Designing an antibody Fv against a DUF4180 protein

The target is a DUF4180 domain-containing protein from Chlorobiaceae: MGIQYTLKIDGDILFVTASGSDESPSDVEEYTSALLKICLENGVRRALCDETAVTTSLNTLDTYEIGMFLSKTIPTWLKIAIVFDPDTSFDLRFFESLVVNRGQQIKIFADTGSAMTWLLD

The starting Fv and first reference, numbered sequentially along each chain: VH: EVQLLESGGGLVQPGGSLRLSCAASGFTINDYAMSWVRQAPGKGLEWVSAILAGVNIGYYADSVKGRFTISRDNSKNTLYLQMNSLRDEDTAVYYCAKEPEDGSGNVLEDWGQGTLVTVSS VL: DIQMTQSPSSLSASVGDRVTITCQASQDIRKYLNWYQQRPGKAPKLLIFEATSLQTGVPSRFSGSGSGTDFTFTISSLQPEDIATYYCQQGAGPRATFGQGTKLEIK

This is the structural model for those sequences.
């Protein structure tokens, strides 16, 4: 039903491995809200979200809506690295530009190593 | 113009309950993170609770966690603080505050005038 | 939680004086430090956010500086209406914390 995930907390970092499908903005919003609750309940300030196994049918309007939701809802102190399949047709550059213009620390990577390096910096 | 009006304070016995309200005007309450901050007589400011913009996710200071619940009613444009199991140390003026649109970094941009809660036998 | 220590806890100064209040965080909070003014009997008012940014409508005699753990709030020329208690507050994590306050009086 939308996005499934497993998670592990190690110190100040939430590690998420997600799968399933992003078929509407509400699928992403539900997933994001669940992760935020976990971060707040556990005092976690950093998250690495491996979304390489998430498939997406989101269009440009869906992407814009999600970007606006994230930029409104994610606190600026929470640092989030998202790892996407590098072969995805999803417009990663457009999405990234939407989420970073309000001071949120959200960044997209093609691999976990680069994501961890940025997340720990 | 942004206005925040707190109400619902009063005298209550230890162990009692009280619900504070913060009526907002000049903005849509769901679009902003909102906070409660209290000030005991003659003392400094203490952050109590906040609720994220766009989602129903609240978080709390350790001193009130499990006893207080923050919420909002978007149809009434009103923020609430449900306070249960009240103690003498909860005696304070309670302020609601609005955070800025930009995904809040716990900046308390606009404040109400406060409502007094007195917990006494 | 991140602890905030203000200095001094109180001070007296004359109209026209330069006033400086400091705030120290128990860990690095980068620029996420805000300053508030609370006049007697009134609600707090945001003066400065993100260490150095002046809130709209706040007189230019108020300023802030610093980053990391050490922050400074300055009133360049004290006015009678500046009698208040001043608070720093960190916004660098899920739980905001305030300094204990600095009570400013006019001699």

All structures and binding effects here are computed predictions, untested by experiment.

1. Problem: Heavy Ile57 rests against target Ser33 and Lys37, and heavy Glu101 forms a salt bridge with target Arg102. What follows from serine in place of Ile57 and aspartate in place of Glu101? Solution: The candidate is predicted to bind much more weakly. It cannot be placed reliably on the target; the shorter side chains may fail to reach their partners.

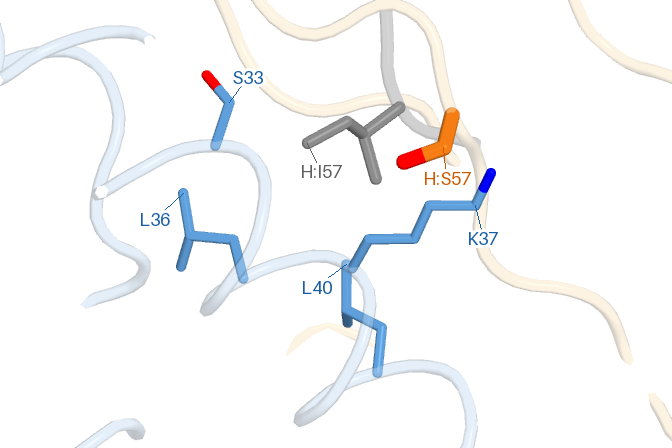
Serine in place of heavy Ile57 near target Ser33 and Lys37, with the old side chain gray, the new orange and the target blue. These views use one predicted model apiece and draw its polar contacts as dashes; a bond that most other predictions lack is treated as absent in the text.

2. Problem: Heavy Glu101 pairs with target Arg102, while the backbone of heavy Ser104 hydrogen-bonds to target Thr76. What about glycine in place of Glu101 and threonine in place of Ser104? Solution: The predicted effect is negative. Glycine makes no lasting contact and threonine only grazes Thr76, so either lost polar interaction could be responsible.

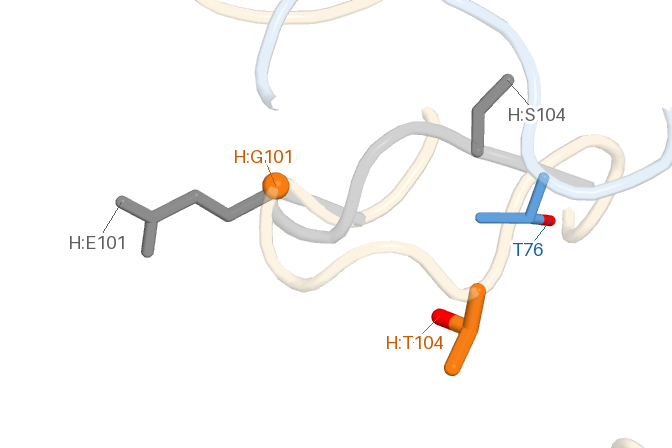
Glycine in place of heavy Glu101 and threonine in place of heavy Ser104, with target Thr76.

3. Problem: Heavy Ala53 touches target Lys72 and bonds through its backbone to Thr73; heavy Asp102 brushes target Ser71, Thr76, Arg102 and Gln104. How do isoleucine in place of Ala53 and tyrosine in place of Asp102 fare? Solution: This is expected to be a far weaker binder. No dependable bound structure emerges, so crowding by the larger residues is only a guess.

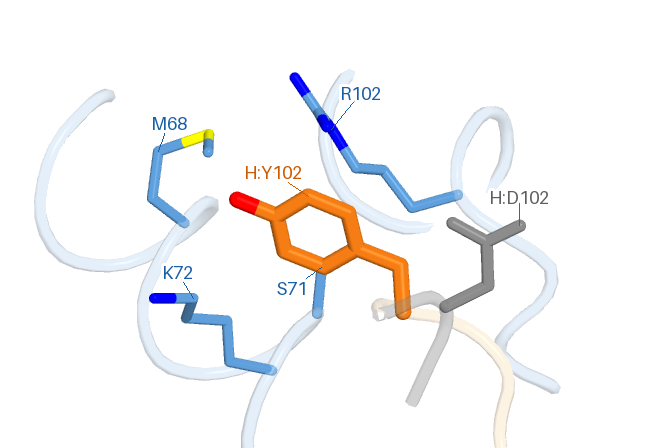
Tyrosine in place of heavy Asp102, near target Ser71 and Arg102.

4. Problem: Heavy Asp31 forms a salt bridge with target Lys72, and heavy Gly103 bonds backbone to backbone with target Thr76. What comes of serine in place of Asp31 and aspartate in place of Gly103? Solution: The pair is predicted to impair binding greatly. The binding arrangement becomes uncertain, perhaps through losing a charge pair along with glycine's flexibility.

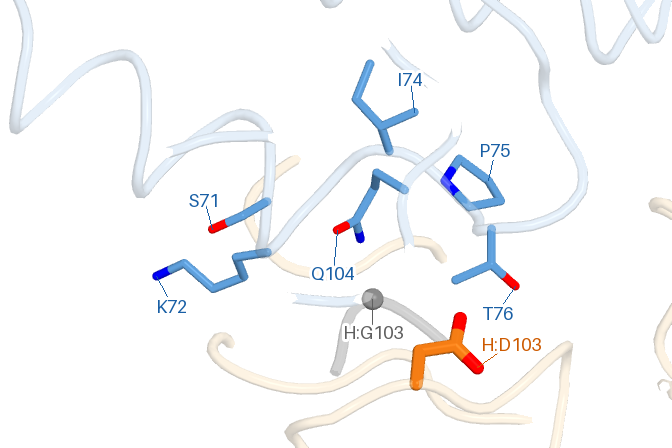
Aspartate in place of heavy Gly103, near target Ser71 and Thr76.

5. Problem: Heavy Gly103 and light Gly93 hydrogen-bond through their backbones to target Thr76 and Trp77, respectively. What happens with threonine in place of Gly103 and methionine in place of Gly93? Solution: The predicted effect is strongly negative. The modeled complex is unreliable; possibly one or both loops need glycine to approach closely.

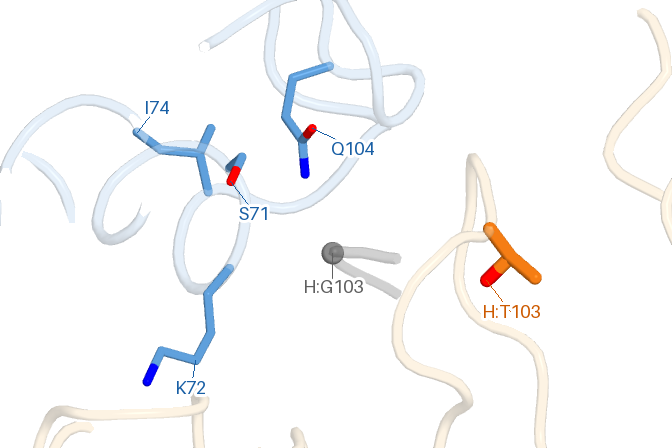
Threonine in place of heavy Gly103, near target Ser71 and Ile74.

6. Problem: Light Arg30 hydrogen-bonds to target Gln105. What does asparagine in place of Arg30 do? Solution: The candidate is predicted to bind more tightly and becomes the reference. Asn30 has no persistent target contact, so the contacts do not explain the gain, though the old bond appears dispensable.

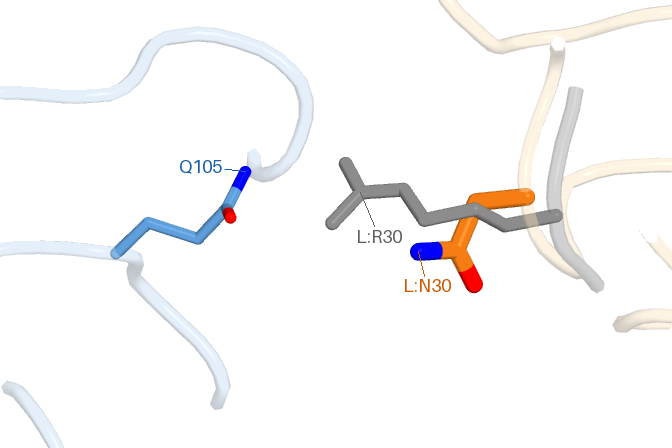
Asparagine in place of light Arg30, with target Gln105.

7. Problem: Heavy Asp31 pairs with target Lys72, and heavy Ile57 lies against target Ser33 and Lys37. What about threonine in place of Asp31 and asparagine in place of Ile57? Solution: A much weaker binder is expected. Its position on the target is unresolved. Threonine lacks the charge and asparagine the nonpolar surface, and either loss may matter.

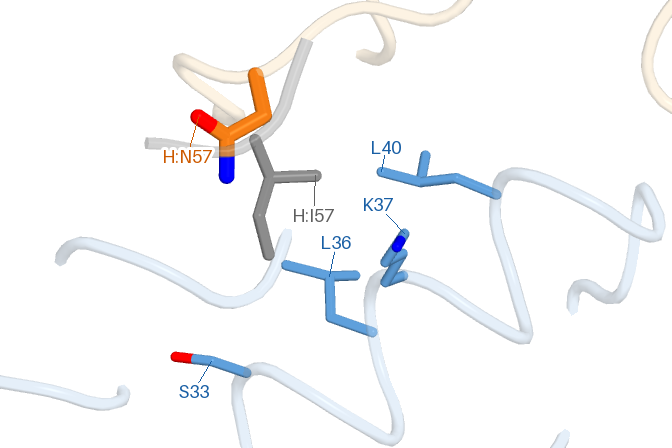
Asparagine in place of heavy Ile57, near target Ser33 and Lys37.

8. Problem: Heavy Tyr59 leans on target Leu40, and the heavy Gly103 backbone bonds to target Thr76. How does binding respond to glutamate in place of Tyr59 and aspartate in place of Gly103? Solution: These changes are predicted to impair binding. Asp103 keeps the bond and presses against Thr76, and heavy Asp31 gains packing with target Lys72, but Glu59 hardly reaches Leu40. Losing that hydrophobic contact may outweigh the additions.

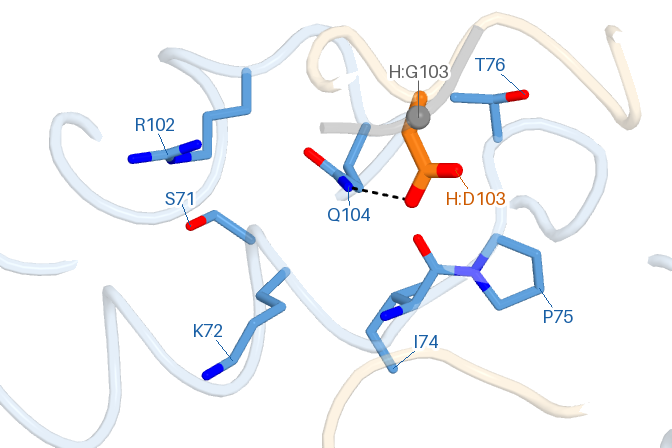
Aspartate in place of heavy Gly103, near target Pro75 and Thr76.

9. Problem: Heavy Tyr59 covers target Leu40, and heavy Glu101 pairs with target Arg102. What results from phenylalanine in place of Tyr59 and leucine in place of Glu101? Solution: The candidate is predicted to bind more weakly. Both residues pack against the same partners as before, but leucine cannot form a salt bridge. That is a plausible cost, although tyrosine's missing hydroxyl may contribute.

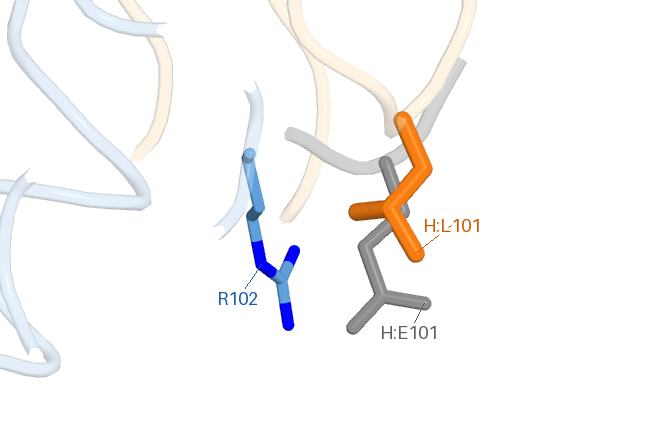
Leucine in place of heavy Glu101, with target Arg102.

10. Problem: Target Lys72 forms a salt bridge with heavy Asp31 and touches heavy Ala53, whose backbone bonds to target Thr73. What about serine in place of both Asp31 and Ala53? Solution: The predicted effect is negative. Ser53 keeps the Thr73 bond and trades packing for a bond to the Lys72 backbone, while Ser31 holds no steady contact. Heavy Gly103 and Gly105 also lose backbone bonds to target Thr76. The new bond apparently cannot repay these losses.

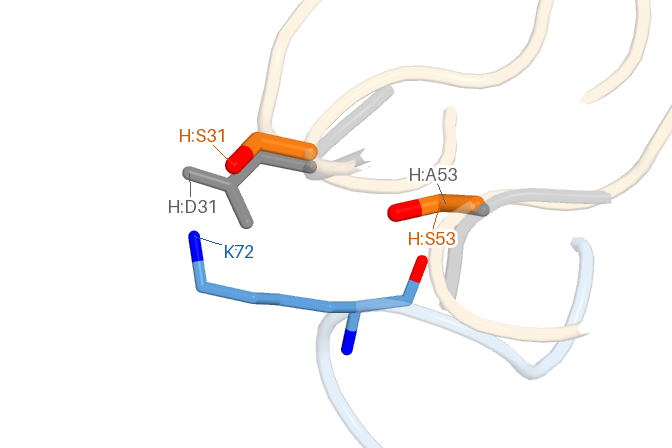
Serine in place of heavy Asp31 and Ala53, with target Lys72.

11. Problem: Light Tyr32 skims target Thr76 and Gln105, and light Arg95 has no stable target contact. What follows from arginine in place of Tyr32 and histidine in place of Arg95? Solution: The pair is predicted to improve binding, and both changes enter the reference. Arg32 hydrogen-bonds to the backbone and side chain of target Thr76 and lies against it and Trp77. Heavy Ser104 gains packing with target Pro75, though heavy Gly103 and Gly105 lose their Thr76 bonds. Arginine's reach and hydrogen-bond donors probably suit this loop, but His95, still without steady contact, could help indirectly.

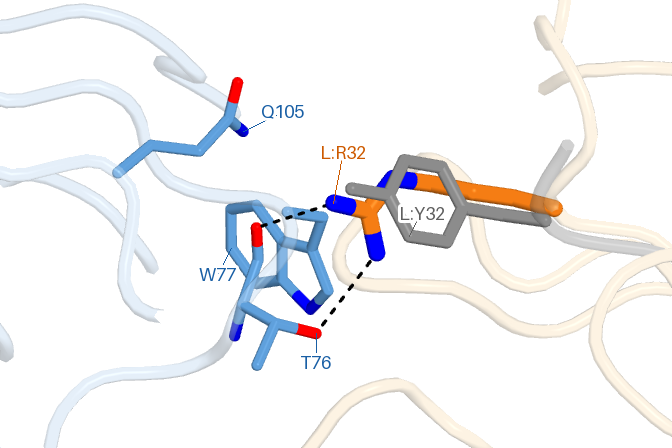
Arginine in place of light Tyr32, near target Thr76 and Trp77.

12. Problem: Heavy Gly54 lightly touches target Phe69, Lys72 and Thr73, while light Ala96 makes no lasting contact. How do leucine in place of Gly54 and proline in place of Ala96 fare? Solution: The candidate is expected to be a stronger binder and becomes the reference. Leu54 settles against Phe69 and Lys72. Backbone bonds form from heavy Gly103 to target Ser71 and from light Gly93 to target Trp77, and light Pro94 meets target Gly43. Leucine may cover exposed nonpolar surface, while Pro96, without a target partner, may stiffen its loop; their shares cannot be separated.

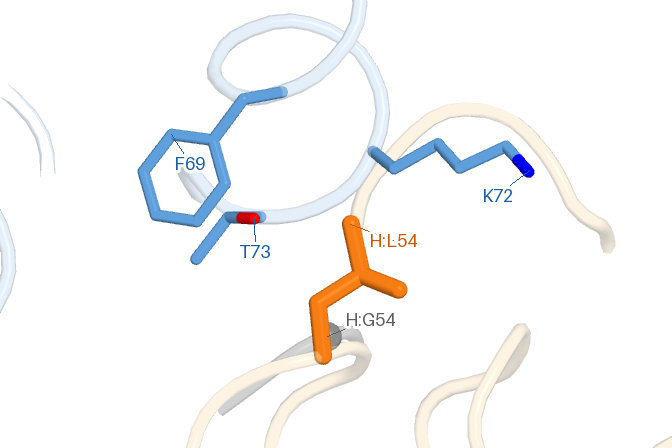
Leucine in place of heavy Gly54, near target Phe69 and Lys72.

13. Problem: Heavy Ser104 touches target Pro75 and bonds backbone to backbone with Thr76; light Pro94 rests on target Gly43 and Trp77. What about arginine in place of Ser104 and valine in place of Pro94? Solution: Weaker binding is predicted. Val94 keeps proline's partners and adds target Arg45, but Arg104 merely grazes Thr76. Heavy Asp102 loses its salt bridge to target Arg102, and the backbone bonds of heavy Gly103 and light Gly93 disappear, suggesting that both loops shift.

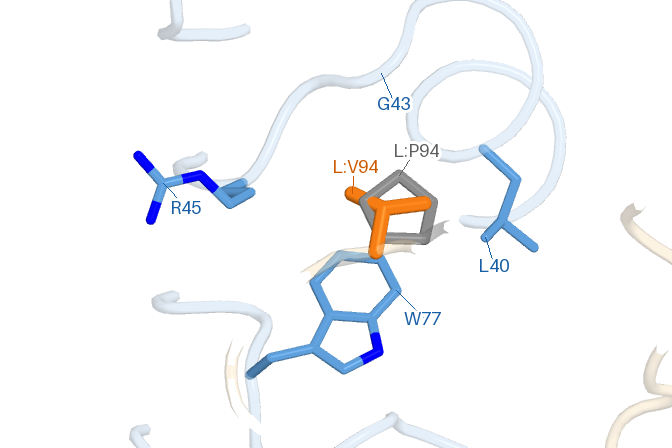
Valine in place of light Pro94, near target Gly43, Arg45 and Trp77.

14. Problem: Heavy Tyr59 meets target Leu40, and heavy Ser104 meets target Pro75 and Thr76. What comes of leucine in place of Tyr59 and alanine in place of Ser104? Solution: The changes are predicted to impair binding. Both positions keep their contacts, yet heavy Leu52 loses target Leu36 and light Pro94 loses target Gly43. The smaller residues may support neighboring packing less well.

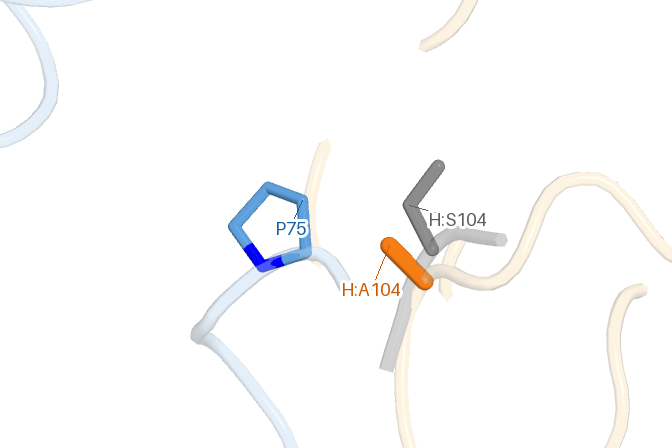
Alanine in place of heavy Ser104, with target Pro75.

15. Problem: Heavy Tyr59 sits on target Leu40, and heavy Gly103 bonds backbone to backbone with target Ser71. What happens with leucine in place of Tyr59 and arginine in place of Gly103? Solution: The candidate is predicted to bind far more weakly. Leu59 still meets Leu40, but Arg103 loses the bond and only brushes target Thr76 and Arg102. Heavy Asp102 loses its salt bridge, and heavy Leu52 and light Pro94 lose some packing. Arginine's bulk may displace the loop.

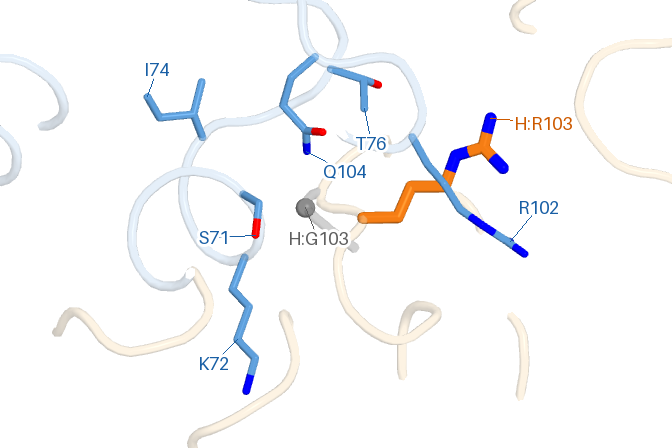
Arginine in place of heavy Gly103, near target Ser71, Thr76 and Arg102.

The best design is candidate 12, predicted to bind far more tightly than the start: VH: EVQLLESGGGLVQPGGSLRLSCAASGFTINDYAMSWVRQAPGKGLEWVSAILALVNIGYYADSVKGRFTISRDNSKNTLYLQMNSLRDEDTAVYYCAKEPEDGSGNVLEDWGQGTLVTVSS VL: DIQMTQSPSSLSASVGDRVTITCQASQDINKRLNWYQQRPGKAPKLLIFEATSLQTGVPSRFSGSGSGTDFTFTISSLQPEDIATYYCQQGAGPHPTFGQGTKLEIK

It carries heavy Leu54 and light Asn30, Arg32, His95 and Pro96.

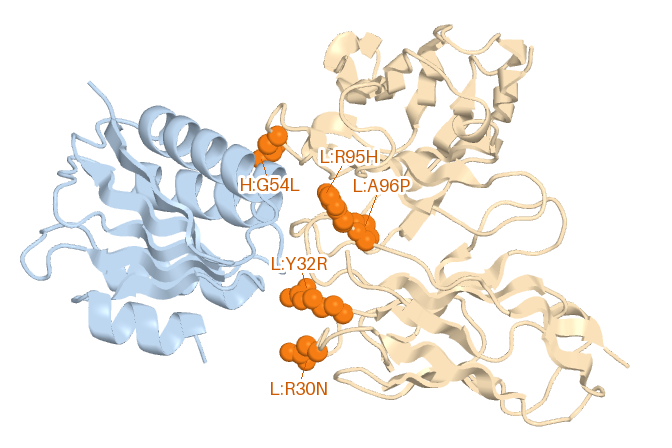
The final complex, with the target pale blue, the binder pale orange and changed side chains as orange spheres.

On the target's helices, the predictions favor nonpolar cover: heavy Leu52, Ile57 and aromatic Tyr59 over target Ser33, Leu36, Lys37 and Leu40, and heavy Ala53, Leu54 and Val55 over target Phe69, Lys72 and Thr73. They also favor acids facing its basic residues, with heavy Asp31 and Glu101 finally pairing with target Lys72, and heavy Asp102 with target Arg102.

Around the target loop from Pro75 to Trp77, they favor a long hydrogen-bond donor, light Arg32, alongside compact residues that let backbones approach: heavy Gly103 and Ser104, and light Gly93 and Pro94.

They argue against side chains at heavy 103, small polar residues at heavy 57, and replacing heavy Asp31, Ala53, Tyr59, Glu101 or Ser104. Each warning comes from paired changes, so the blame on any single position remains an inference.